# Recognizing the strand-rich face of a phage connector protein

The gp6-like head-tail connector protein from an Aneurinibacillus phage poses a mixed chemical problem. Its binding site combines strand backbone that can accept and donate hydrogen bonds, nonpolar side chains that favor burial, and charged groups that need either water or a partner. A 63-residue minibinder has to accommodate them all in one pose.

Target sequence: MVRLVIPPLAEPLSLEEAKMHLRVEYDDEDAMIQSLIRAAREYCENFQRRAYVSQVWELYLDTFPAQIELPRPPLLSVEAITYRDAKGEQHTLSPDAYIIDAATEPGRVFITSAPKIALFPASPVTIRFVAGYEPVITDGNTDYAAGVPDAVKQAMRLLIGHWYENREAVTIGQMPTAVPFSVEALLWQDRVF

Starting binder: DKEKAKKVAEKKIKKRNKRNKDYEVFFDAIDDKILLAFMRDKKRGRPRPFFILKIEELMKEAQ

A model of the two together, with the target as the first chain:
Amino acid sequence: MVRLVIPPLAEPLSLEEAKMHLRVEYDDEDAMIQSLIRAAREYCENFQRRAYVSQVWELYLDTFPAQIELPRPPLLSVEAITYRDAKGEQHTLSPDAYIIDAATEPGRVFITSAPKIALFPASPVTIRFVAGYEPVITDGNTDYAAGVPDAVKQAMRLLIGHWYENREAVTIGQMPTAVPFSVEALLWQDRVF
Amino acid sequence: DKEKAKKVAEKKIKKRNKRNKDYEVFFDAIDDKILLAFMRDKKRGRPRPFFILKIEELMKEAQ
Repeated sequence: MVRLVIPPLAEPLSLEEAKMHLRVEYDDEDAMIQSLIRAAREYCENFQRRAYVSQVWELYLDTFPAQIELPRPPLLSVEAITYRDAKGEQHTLSPDAYIIDAATEPGRVFITSAPKIALFPASPVTIRFVAGYEPVITDGNTDYAAGVPDAVKQAMRLLIGHWYENREAVTIGQMPTAVPFSVEALLWQDRVF
Repeated sequence: DKEKAKKVAEKKIKKRNKRNKDYEVFFDAIDDKILLAFMRDKKRGRPRPFFILKIEELMKEAQ
């Protein structure tokens, strides 16, 4: 019912930050470390059911309910709400027909004036929204990771370190069976259920 | 190109914000593929991401 449309614009940890944690000074492993950064971010995002850095999702619904909770908090914006009528033609719901509450988690959409027409039978309603912690703009430069909590960044460092030290087991197809308890402890307080 | 994509994006933003026309828009382009639109409500001073759009999709809409 929910699909990632545009992946995160940046990672919460830079390659340099990850290499500093690992005490790696050579560039030979940069591609592998970048893969660990992505994996750590994906793990943490899925554990907390959040979006960290600005990314676009689409939620698909069968109807227009009065209230819609948007997954992957925090909500930054709702770009559009669209729907398909019974003939399959796509329409854009007027912004006047709904109210956005991005002040709470989860973010919410209140439909105040639903179209009074027959809808396409399969997933006719689409909500396209931007999720992530707020970036910071300074002197024309954007820090996309600025709003990501330090606990998340630290959990990512611990995961990357754990996988890096066990990289031969991962390379030969052995699945890591345990995530360090400290990782889950760091992520638990902001987890969304 | 990028300027044409920005014009299409501005049209989408204007259509999305029919009720509130008191805003400023700032763009950031990432790898010539993604256009990020920050919006600032002129009554409030902090810009925030509002639209993240694929430039190739904007160019299709311009055709």

Every structure and binding outcome here comes from computation rather than experiment. Each mutant is built on the running best and compared with it, and all substitutions are in the binder.

## I to L at position 30, F to I at 51, I to L at 52

What these three substitutions do is sharply reduce predicted binding. In the starting binder, loop residue I30 rests against target L9 and Y144, and F51 lies against target E79. On the third strand, I52 touches target I6, L9, S54, V56 and V130 while hydrogen-bonding to E79 through its backbone. The mutant has no reliable pose, so its new contacts are unknown.

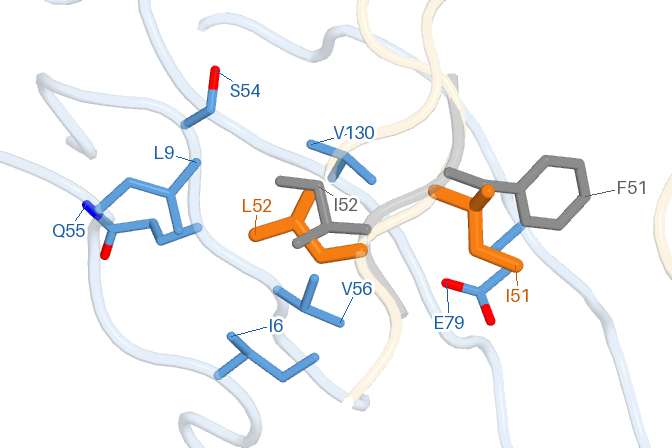
Substitutions I to L at 52 and F to I at 51 near target I6, L9, V56 and E79, with old side chains gray, new ones orange and target residues blue. Each close-up shows one of several predicted models, with close polar atoms joined by dashes; the text counts only contacts that most of the models share.

## I to L at position 52, E to Y at 57

Swapping in this pair is expected to leave a much weaker binder. E57, on the second helix, only grazes target R128 beforehand, and the mutant cannot be placed with confidence. Leucine at 52 is shared with the previous mutant, suggesting that isoleucine's β-branched shape suits this strand position, though that substitution is never tested alone.

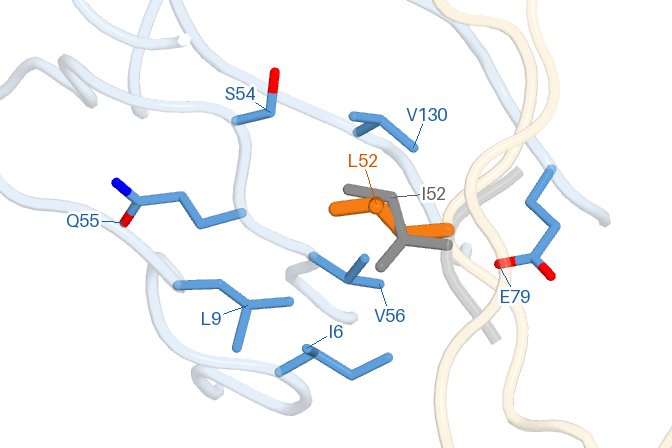
I to L at 52, beside target I6, L9, S54, V56 and V130.

## A to I at position 37

For the modelled complex, A to I at position 37 is an affinity-enhancing change. Neither side chain on this second-strand position makes steady contact with the target. Elsewhere, binder D28 gains a hydrogen bond to target T142, binder L36 reaches target L9, and binder I52 reaches target Q55. Isoleucine favors strands and may steady the binder's sheet. This mutant becomes the running best.

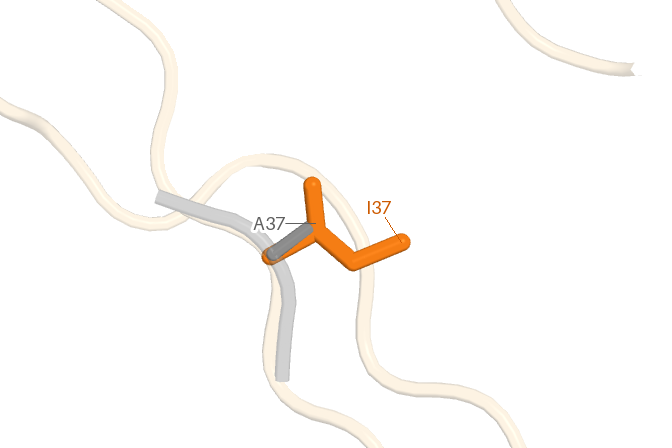
A to I at 37, with no target residue near enough to draw.

## D to L at position 28, I to V at 30, F to L at 50

The computed effect of this trio is a steep fall in binding, with no dependable pose. Leucine lacks the carboxylate through which binder D28 hydrogen-bonds to target T142 and Y144. Valine offers less surface to target L9 and Y144, and position 50 loses the ring lying against target S77. Any of these could contribute.

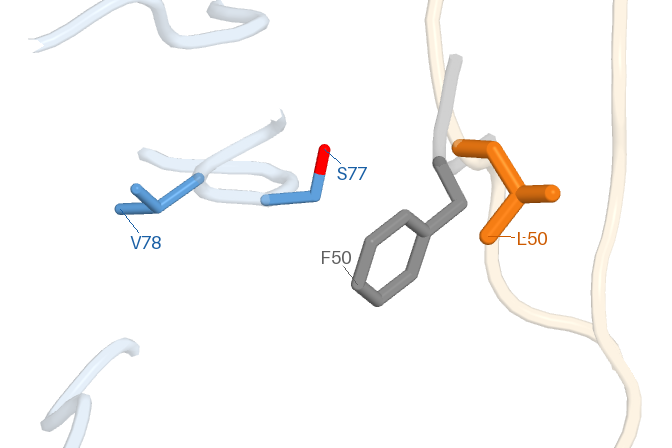
F to L at 50 near target S77 and V78, with the mutant overlaid on the earlier pose.

## P to R at position 47, F to Y at 50

Introducing these two leaves a weaker predicted binder. In the binder's loop, R47 packs against target I137, which proline only brushed. Y50 keeps both the backbone hydrogen bond and the packing with target S77. Binder R48 gains a hydrogen bond to the backbone of target L76, while binder I52 loses target Q55. These contacts do not readily explain the decline.

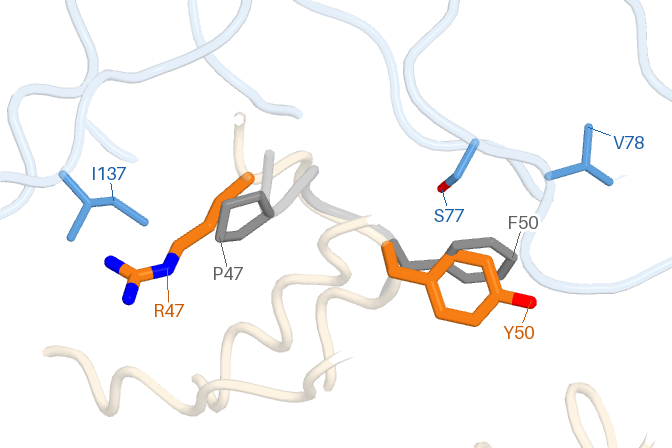
F to Y at 50 and P to R at 47, with target S77, V78 and I137.

## I to T at position 30, R to E at 46, F to Y at 50

In the model, this combination is strongly affinity-reducing and yields no trustworthy pose. Binder R46 forms a salt bridge from its loop to target E134, so glutamate plausibly turns attraction into repulsion. Threonine also brings a hydroxyl toward target L9 and Y144, and position 50, beside target S77, gains another. Their effects cannot be separated.

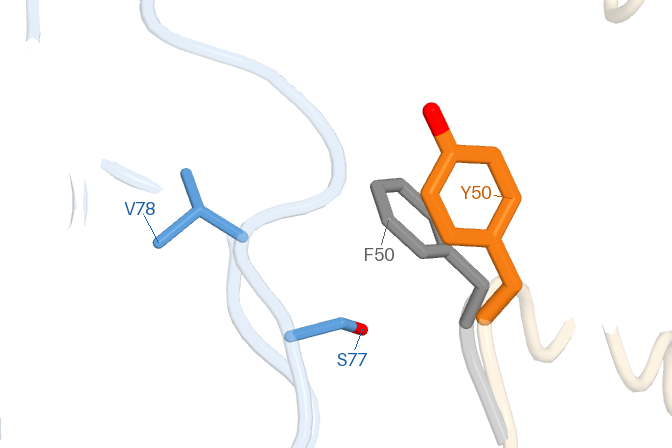
F to Y at 50, next to target S77 and V78.

## L to A at position 36, F to Y at 50

What this pair does is boost predicted binding. Binder L36 packs against target L9 and Y144, whereas A36 hardly reaches them. Y50 retains the backbone bond to target S77 but not the packing. Binder F38 now meets target T142 and Y144, and binder I34 meets target I6, although the D28 bond to target T142 and the I52 contact with target Q55 disappear.

A smaller side chain may let its strand neighbors settle closer, but neither substitution is isolated. Both carry forward into the running best.

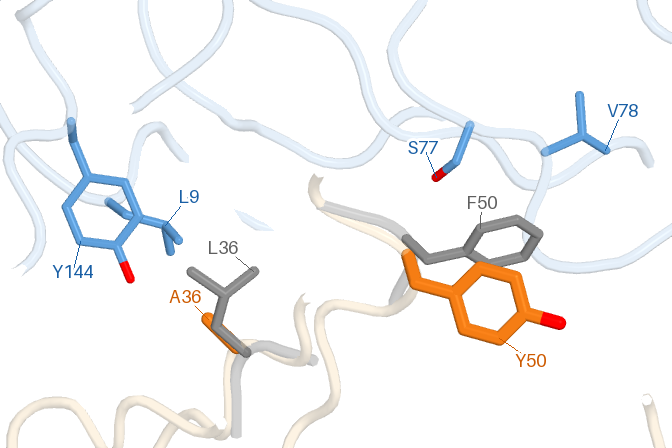
F to Y at 50 and L to A at 36, with target L9, S77, V78 and Y144.

## A to F at position 36

Swapping in phenylalanine is predicted to make a far weaker binder. The ring packs against target S54 and Y144, and binder D28 regains target T142, but binder F38 loses target Y144. The likely inference is that a bulky group at 36 competes with F38 for the same tyrosine. Added contact at one position need not help the whole interface.

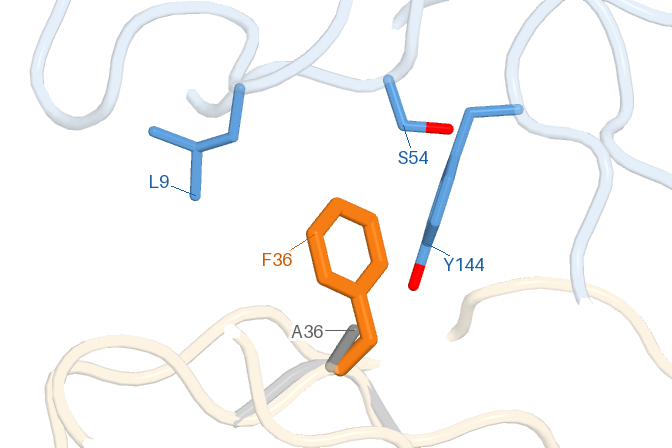
A to F at 36, among target L9, S54 and Y144.

## R to L at position 16, R to Q at 46

For the complex, these substitutions bring a large computed loss of affinity, and the pose becomes uncertain. From the first helix, binder R16 hydrogen-bonds to the backbone of target V78 and E79 and leans on P95. Leucine's side chain cannot donate those bonds, and neutral glutamine at 46 cannot keep the salt bridge to target E134. Either loss may matter.

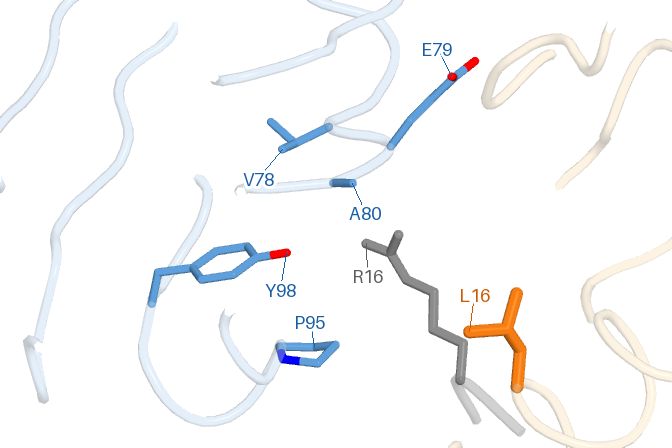
R to L at 16 near target V78, E79, P95 and Y98, with the mutant overlaid on the earlier pose.

## I to P at position 30, F to Y at 51, K to E at 60

Together, these three raise predicted binding. Binder P30 keeps target L9 but gives up Y144, and Y51 lies against target E79 as phenylalanine did. Position 60, on the second helix, has no steady target contact before or after, yet nearby E57 gains a salt bridge to target R128. That bridge or a stiffer loop might account for the gain. All three substitutions join the running best.

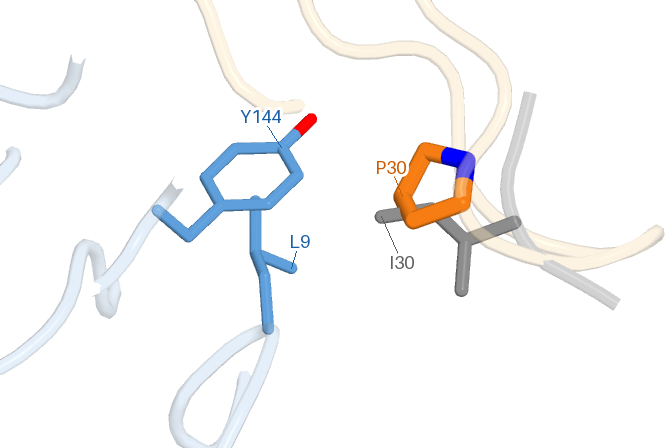
I to P at 30, beside target L9 and Y144.

## R to F at position 46, R to F at 48

Installing two phenylalanines is expected to leave a much weaker binder. Both binder arginines form salt bridges with target E134, and R48 also packs against it. F46 finds no steady partner, and F48 only skims target L76 and S77. A new backbone bond from binder P49 to target S77 apparently cannot make up for the lost charge pairing.

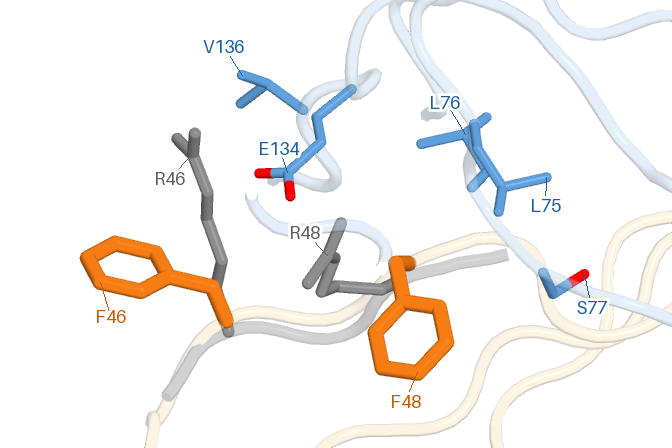
R to F at both 46 and 48, near target L76, S77 and E134.

## Y to H at position 51, L to I at 53

This pair is a strongly affinity-reducing change in the model. Binder H51 still packs against target E79 and adds a hydrogen bond to its backbone. Binder L53 lightly touches target I6 and E79, while I53 brushes only I6. Binder R16 also loses its bond to the backbone of target V78. These modest shifts do not fully explain so large a drop.

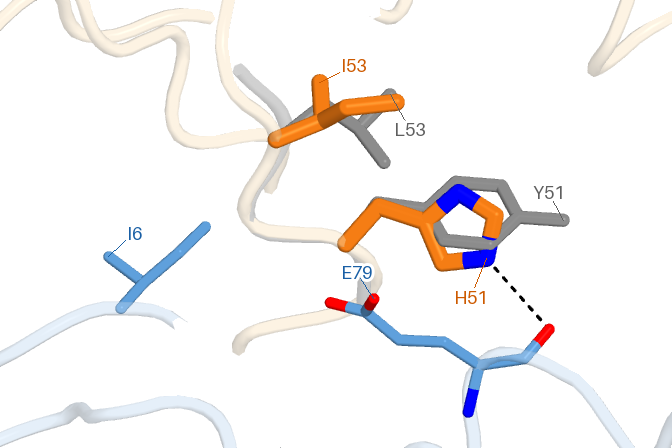
Y to H at 51 and L to I at 53, with target I6 and E79.

## P to R at position 47, Y to L at 51

What these two do is lower predicted binding. The new side chains keep the old partners, target I137 for position 47 and target E79 for 51. The losses lie elsewhere: binder R16 lets go of target V78 and P95, and binder F38 of target T142.

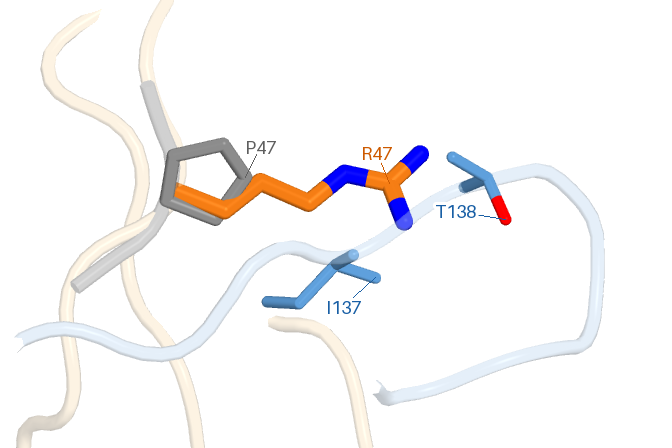
P to R at 47, beside target I137 and T138.

## K to R at position 7, F to H at 27, Y to L at 51

With these swapped in, the modelled binder is weaker. Positions 7, in the first helix, and 27, in the first strand, have no steady target contact in either form. L51 still meets target E79, and binder P30 gains target Y144, but binder R16 again loses target P95.

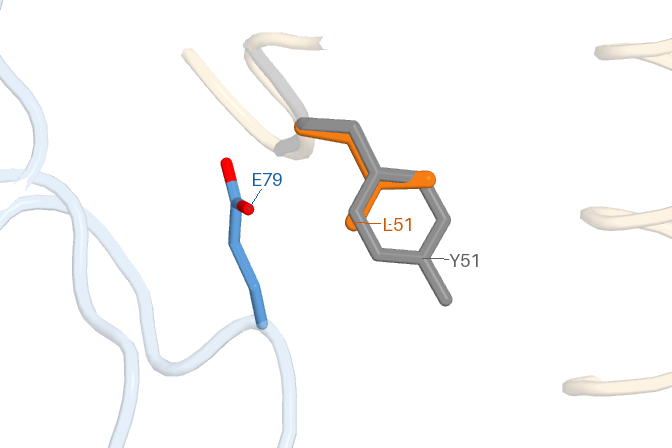
Y to L at 51, against target E79.

## D to S at position 31, P to R at 47, Y to L at 51

This combination reduces computed affinity. Loop position 31 makes no steady target contact either way, while 47 and 51 keep target I137 and E79. Binder P30 gains target Y144, but binder R48 stops packing against target E134 and binder R16 against target P95. Every mutant with L51 loses that last contact, hinting that an aromatic ring at 51 helps position R16.

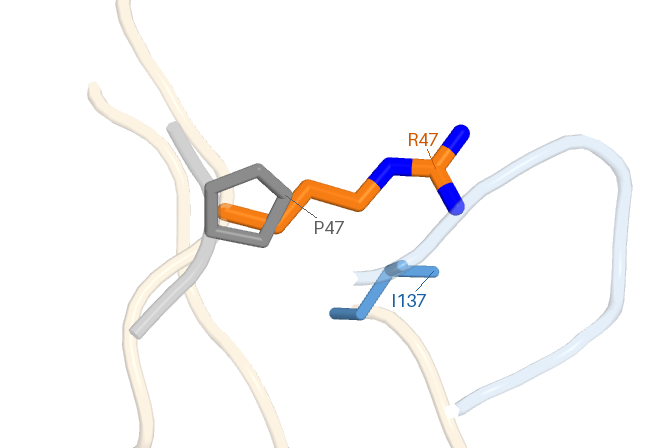
P to R at 47, next to target I137.

## What this target wants from a binder

The overall best carries I to P at position 30, L to A at 36, A to I at 37, F to Y at 50, F to Y at 51 and K to E at 60. Its interface is confidently modelled, and its predicted binding far exceeds that of the starting design.

Final binder: DKEKAKKVAEKKIKKRNKRNKDYEVFFDAPDDKILAIFMRDKKRGRPRPYYILKIEELMEEAQ

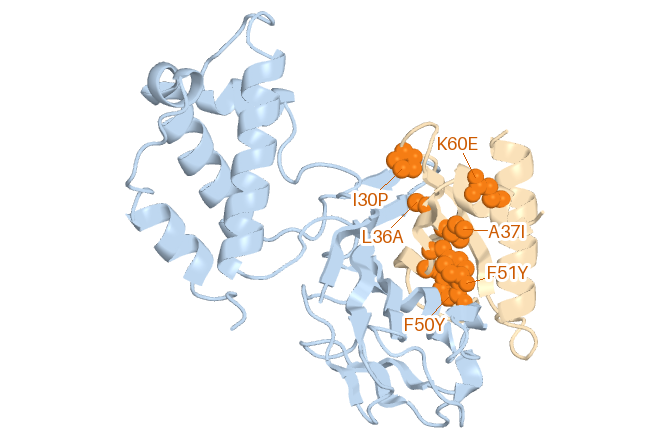
The whole final complex, with the target pale blue, the binder pale orange and side chains that differ from the start as orange spheres.

The predictions favor a binder strand that hydrogen-bonds to target S77 and E79 through the backbone of positions 50 and 52, with tyrosines at 50 and 51 and isoleucine at 52 against the patch around target I6, L9 and V56. On the neighboring strand, they favor a small residue at 36, isoleucine at 37, and F38 against target P135, I137, T142 and Y144.

Around this core, the favored design pairs binder R46 and R48 with target E134, binder R19 with target D96, and binder E57 with target R128. Binder R16 bonds to the backbone of target V78 and E79, and binder D28 to target T142 and Y144.

The clearest thing to avoid is phenylalanine at 36. On evidence from combined substitutions only, the predictions also disfavor replacing the arginines at 16, 46 and 48, introducing arginine at 47, and placing leucine at 51 or 52.